The target is a cupin domain-containing protein from Chloroflexota.

Target sequence: MFYHFPQDFKEFRPAPGFLVRVVSGRGLMLSHVTLEPNSEAPLHSHAEEQMGIILDGEFEMTIGDETRLLKKGDMYLVPSGTTHGGVTHAQPALILDAFSPPREAYR

Starting binder: GVSEEFVEFAALFNREEQEEIGIKIMQDAVAYHAEAKAKAKKNGKKKSQESQDTFQLMVDEATYLTGVPLM

Predicted starting complex, target first:
Amino acid sequence: MFYHFPQDFKEFRPAPGFLVRVVSGRGLMLSHVTLEPNSEAPLHSHAEEQMGIILDGEFEMTIGDETRLLKKGDMYLVPSGTTHGGVTHAQPALILDAFSPPREAYR
Amino acid sequence: GVSEEFVEFAALFNREEQEEIGIKIMQDAVAYHAEAKAKAKKNGKKKSQESQDTFQLMVDEATYLTGVPLM
Repeated sequence: MFYHFPQDFKEFRPAPGFLVRVVSGRGLMLSHVTLEPNSEAPLHSHAEEQMGIILDGEFEMTIGDETRLLKKGDMYLVPSGTTHGGVTHAQPALILDAFSPPREAYR
Repeated sequence: GVSEEFVEFAALFNREEQEEIGIKIMQDAVAYHAEAKAKAKKNGKKKSQESQDTFQLMVDEATYLTGVPLM
């Protein structure tokens, strides 16, 4: 299957300046996240393991007790159940996250 | 996670309705977080753990309904 950006993705907007576009297979979900400057992804956790990459811009990310400023090409791993979140400052962030397994709320 | 009672509540709705409700809950959660953060700043961070627990529950419920994590 092919998914053409952006029309083939399901869109969600948790807050102004925070846009999420997702596609799911059986074992993986990809989430394309756009954050405007001066935006927050509040600290939270989930059981699904998550990896991500900064596609463009900058994102100051917290994972557990560690905080790092991430830039284009930087990657991260959020272990199952680990509290995480982040903020943008003057630069926006374009982020691709992968989750495994996808949440079963679709059922 | 979500409670068994919430799962039973969600089952009253079809998939499209669950997604609409979940989107609204997520938006309310982020707004609740912003309000709780502003109040904690005024009061020197007291009660932030209780508001964090409430926020996390809202995120879990929204994610259950939509299938989409906050991030």

All structures and effects on binding here are a model's informed guesses rather than measurements.

## Mutant 1

F to L at position 55 and Q to E at position 56, in the binder's third helix, seemed highly unfavorable to predicted binding. L55 still touched target P42 and added L43. E56 stayed against target H44 but hydrogen-bonded to S45 itself, where Q56 had used its backbone. Farther away, the binder's second helix lost contacts with target K10, F12 and R13, which may explain the drop.

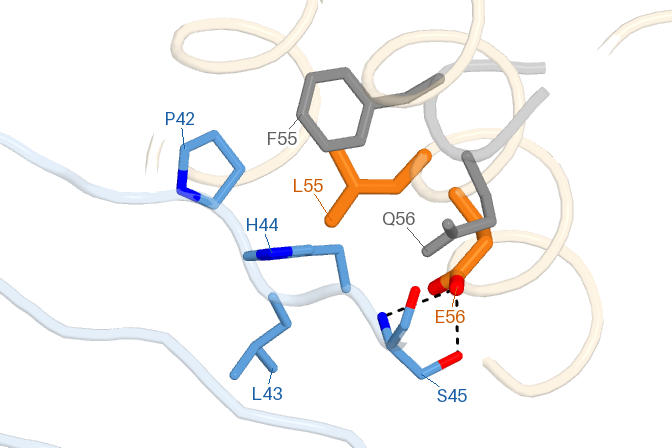
Positions 55 (F to L) and 56 (Q to E) near target P42, L43, H44 and S45, with old side chains gray, new ones orange and target residues blue. Dashes in these pictures mark polar contacts in a single prediction; the text counts only contacts that most of the models share.

## Mutant 2

All told, I to L at position 23 with M to R at position 71 was predicted to bind far more weakly. The model could not place this binder reliably. I23 had rested on target F12, and the C-terminal M71 against F59 and I95. Such hydrophobic surroundings probably suit a charged arginine poorly.

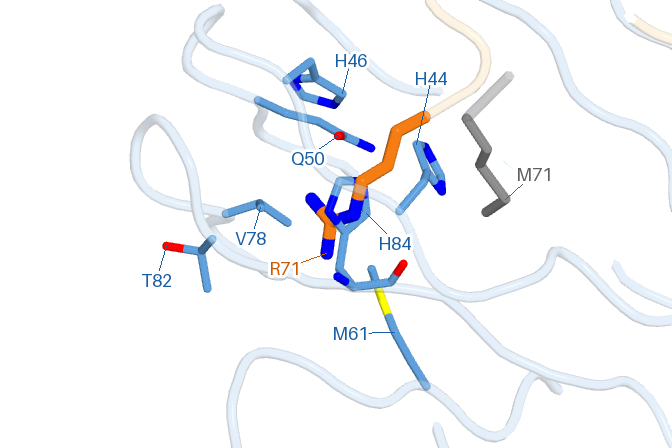
M to R at position 71, overlaid on the earlier pose, near target H44, H46, Q50 and H84.

## Mutant 3

Given E to W at position 19 and Q to W at position 27, the binder was expected to fall far short of the starting design. No dependable pose emerged. In the second helix, E19 had formed a salt bridge with target K10, and Q27 a hydrogen bond to the R13 backbone. Tryptophan lacks the charge for the former and may be too bulky for the latter.

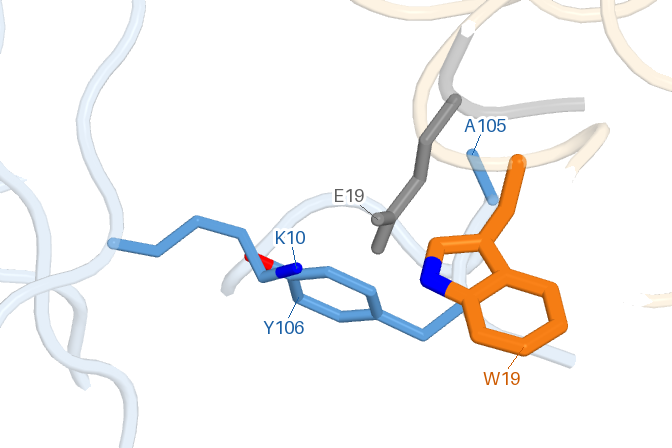
E to W at position 19, overlaid on the earlier pose, near target K10, A105 and Y106.

## Mutant 4

Next came F to W at position 9 and I to E at position 23. This binder was predicted to bind more strongly and became the best design so far. Position 9, in the first helix, made no consistent target contact either way. E23 kept isoleucine's packing on target F12 and added a hydrogen bond to the R13 backbone. That bond is a plausible cause, though the mutations were not tested separately.

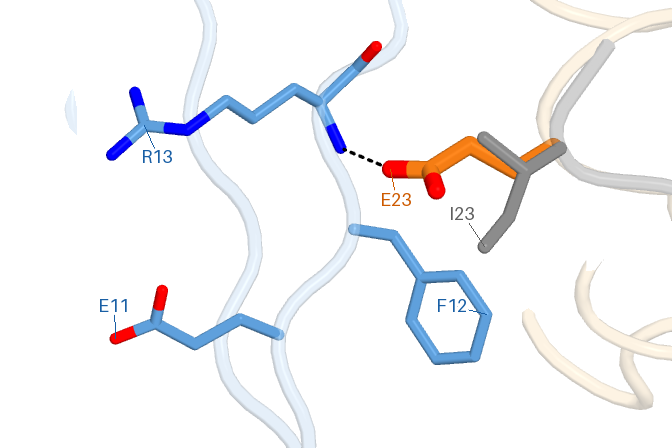
I to E at position 23, beside target E11, F12 and R13.

## Mutant 5

V to F at position 30 and T to S at position 63 seemed favorable to predicted binding, and both were carried forward. V30, in the second helix, had touched target P14 and A15. The larger ring also reached F18 and P42, plausibly covering this nonpolar patch better. S63 kept threonine's backbone hydrogen bond to target R103, while binder M71 gained contacts with F18 and V33.

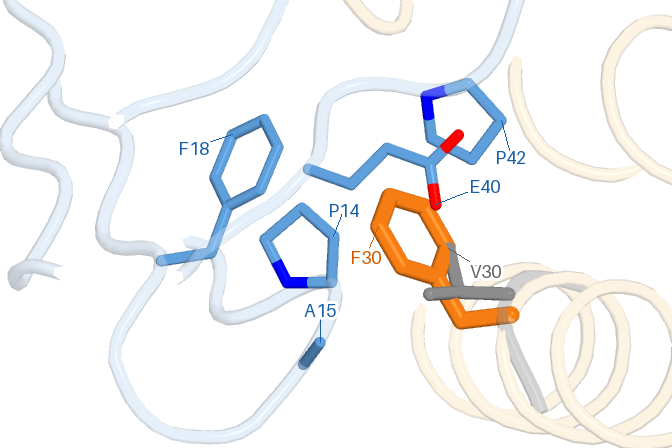
V to F at position 30, among target P14, A15, F18 and P42.

## Mutant 6

Overall, E to N at position 23 with L to F at position 70 was predicted to bind more weakly than the best design so far. The shorter N23 lost the hydrogen bond to target R13 and only grazed F12. In the binder's tail, F70 gave up target P14 but gained A41, P42 and backbone hydrogen bonds to H44 and H46. Those additions apparently did not offset the losses.

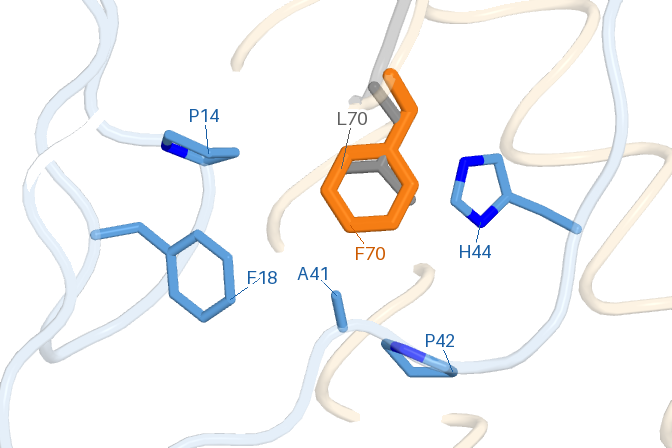
L to F at position 70, near target P14, F18, A41, P42 and H44.

## Mutant 7

With G to F at position 67 and V to R at position 68, the binder was expected to fall well below the best design so far. V68 had nestled against target F12, V22, M29 and Y106, but R68 kept only Y106. F67 took over the others, where glycine had made little contact. The pose shifted and binder P69 lost target H46 and F99, suggesting a displaced tail.

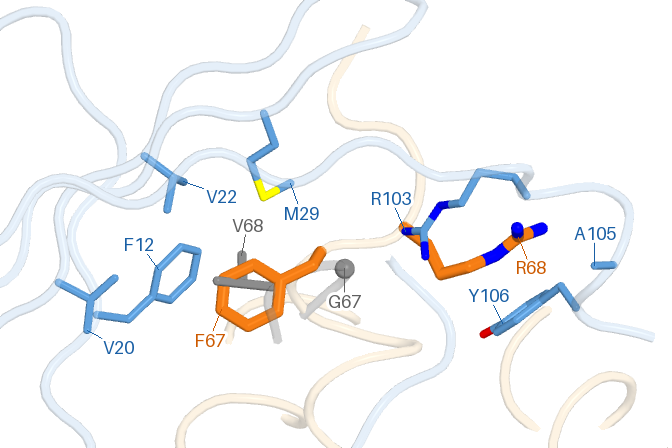
G to F at position 67 and V to R at position 68, near target F12, V22, M29 and Y106.

## Mutant 8

This mutant carried F to L at position 30 and G to I at position 67. Its predicted binding was much weaker, and its placement uncertain. Leucine may cover less of the target patch around F18 and P42, and a branched isoleucine could strain the start of the tail, where glycine allows flexibility.

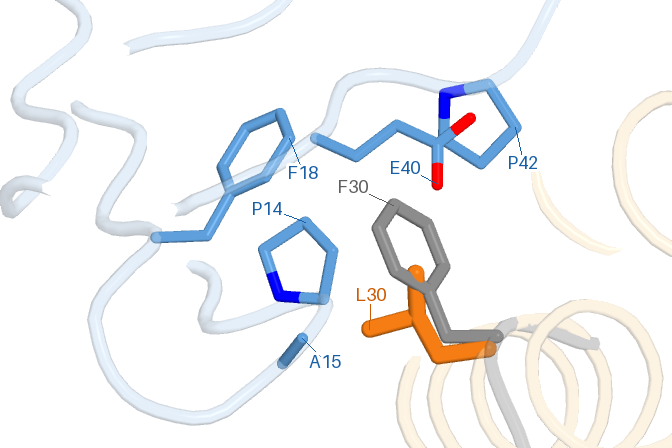
F to L at position 30, overlaid on the earlier pose, near target P14, A15, F18 and P42.

## Mutant 9

F to W at both positions 30 and 55 appeared unfavorable to predicted binding. W55 stayed on target P42 and added a hydrogen bond to the L43 backbone. W30 gained target A41 but lost P14, as did binder L70, and M71 lost its hydrogen bond to H46. The larger rings may have disturbed the neighboring tail.

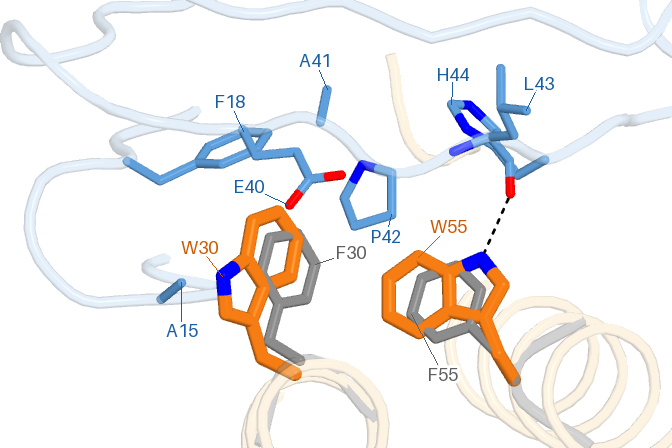
F to W at positions 30 and 55, near target A15, F18, P42 and L43.

## Mutant 10

On balance, F to V at position 30 with D to Y at position 60 was computed to bind far more weakly. There was no reliable pose. D60, in the third helix, had only brushed target S45 and R103. Since earlier designs docked with V30, losing the ring is probably not the whole story, and Y60 may have interfered.

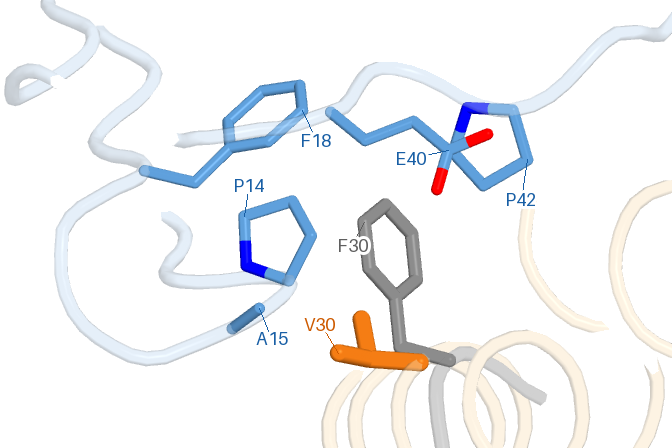
F to V at position 30, overlaid on the earlier pose, near target P14, A15, F18 and P42.

## Mutant 11

Given R to H at position 15 and F to Y at position 30, the binder was expected to trail the best design so far. Y30 kept phenylalanine's contacts and added a hydrogen bond to the target's E40 backbone. H15 lost arginine's light touch on target A105 and Y106, and binder V68 also lost Y106. These small changes do not clearly explain the decline.

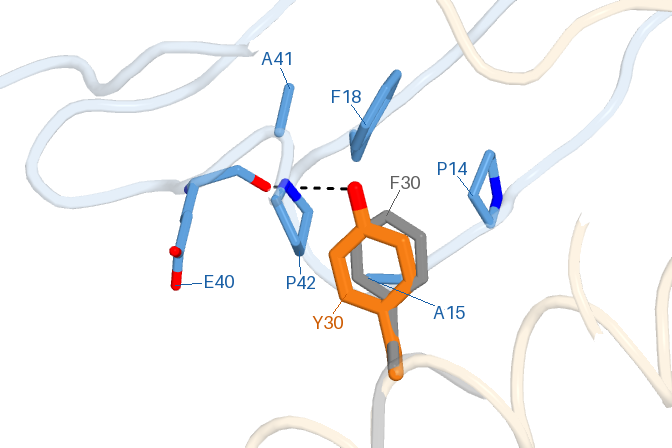
F to Y at position 30, near target P14, F18, E40 and P42.

## Mutant 12

Here the mutations were F to A at position 55 and Y to V at position 64. Predicted binding was far weaker, with no trustworthy pose. Alanine likely cannot replace the F55 ring against target P42. Y64 had only skimmed target R103, but valine could also destabilize the third helix.

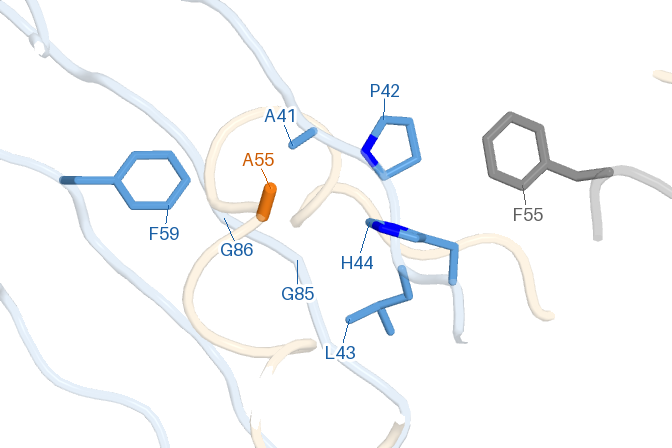
F to A at position 55, overlaid on the earlier pose, near target A41, P42, L43 and H44.

## Mutant 13

F to L at position 30 and M to Y at position 71 seemed very unfavorable to predicted binding, leaving the pose unresolved. M71 had sat among target F18, V33, L35, F59 and I95, its backbone hydrogen-bonded to H44, H46 and H84. A rigid tyrosine may not fit where flexible methionine did, though L30 had also appeared in a much weaker mutant.

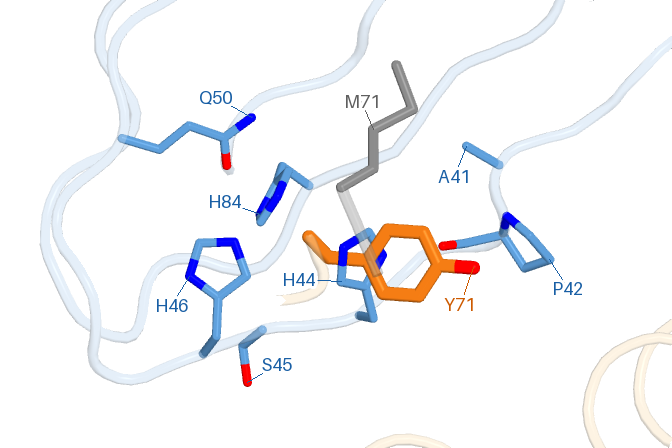
M to Y at position 71, overlaid on the earlier pose, near target H44, H46, Q50 and H84.

## Mutant 14

Taken together, H to Y at position 33 and S to D at position 51 left predicted binding about the same, and neither was kept. Like histidine, Y33 in the second helix hydrogen-bonded to target E40 and lay against E40 and P42, so either polar ring appears to serve. Position 51 made no lasting target contact.

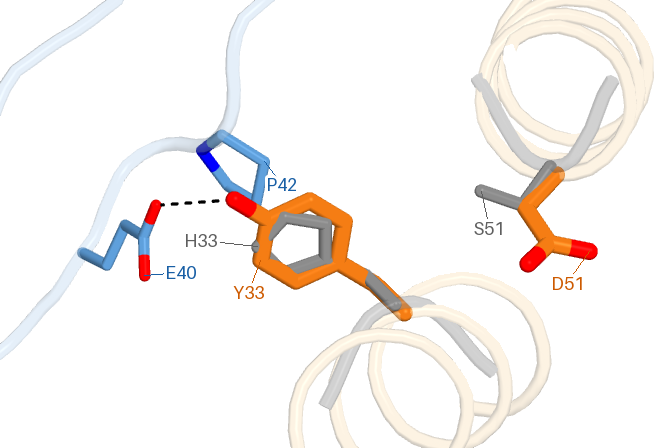
H to Y at position 33 and S to D at position 51, shown with target E40 and P42.

## Mutant 15

With E to Y at position 19 and F to W at position 30, the binder was expected to fall far behind the best design so far. Y19 still touched target K10 and F12 but could not form the salt bridge. W30 gained a hydrogen bond to the target's E40 backbone while losing P14 and F18. As in mutant 9, binder L70 lost P14 and M71 lost H46, again suggesting that W30 unsettles the tail.

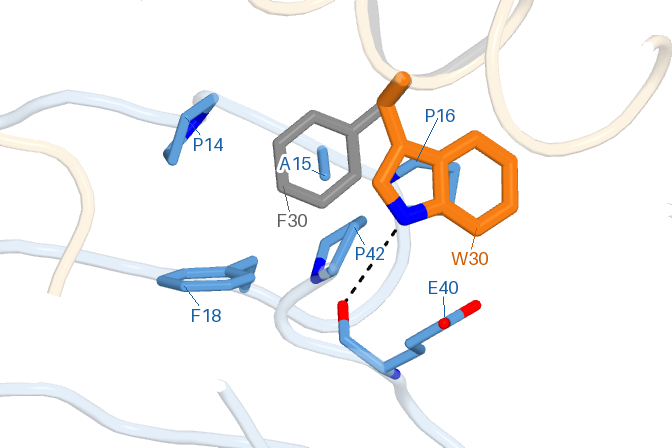
F to W at position 30, near target P14, A15, F18, E40 and P42.

## Mutant 16

This mutant paired E to D at position 19 with S to E at position 63. Predicted binding was much weaker, and no clear pose formed. Aspartate keeps the charge but may be too short to reach target K10. Glutamate might also crowd the spot beside target R103 that serine and threonine had both fitted.

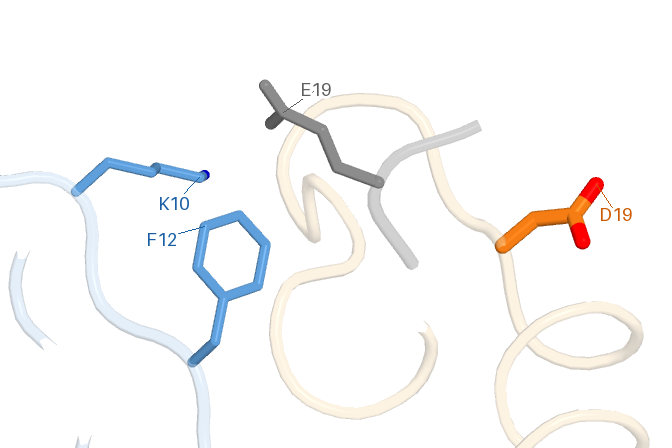
E to D at position 19, overlaid on the earlier pose, near target K10 and F12.

## What the target wants

The best design overall was mutant 5, which had a confidently predicted interface and carried W9, E23, F30 and S63.

Final binder: GVSEEFVEWAALFNREEQEEIGEKIMQDAFAYHAEAKAKAKKNGKKKSQESQDTFQLMVDEASYLTGVPLM

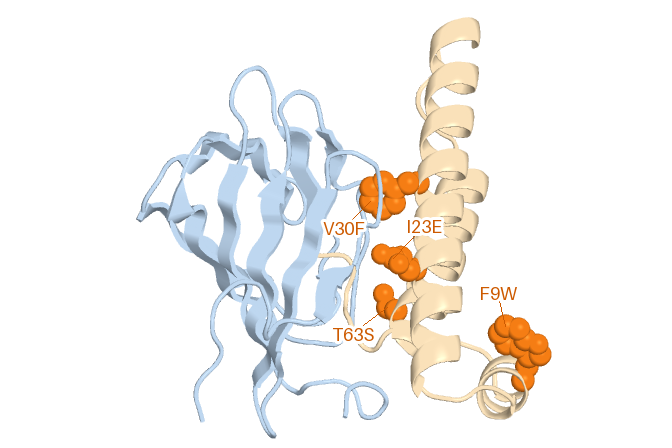
The final complex, with the target pale blue, the binder pale orange and side chains that differ from the start as orange spheres.

Because mutations came in pairs, single-position preferences are inferences. Along the binder's second helix, the predictions favor glutamate at 19 to pair with target K10, and E23 and Q27 to hydrogen-bond to the R13 backbone. They favor phenylalanine at 30 over target P14, A15, F18 and P42, and either histidine or tyrosine at 33 beside E40. In the third helix, they favor F55 on target P42, Q56 by H44 and S45, and a small residue at 63.

In the tail, the predictions favor G67 followed by hydrophobic V68, P69, L70 and M71, with methionine in the target's nonpolar pocket and its backbone bonded to the histidines there. They argue against arginine at 68 or 71, extra bulk in the tail, tryptophan at 30, and shorter or uncharged replacements for the glutamates at 19 and 23.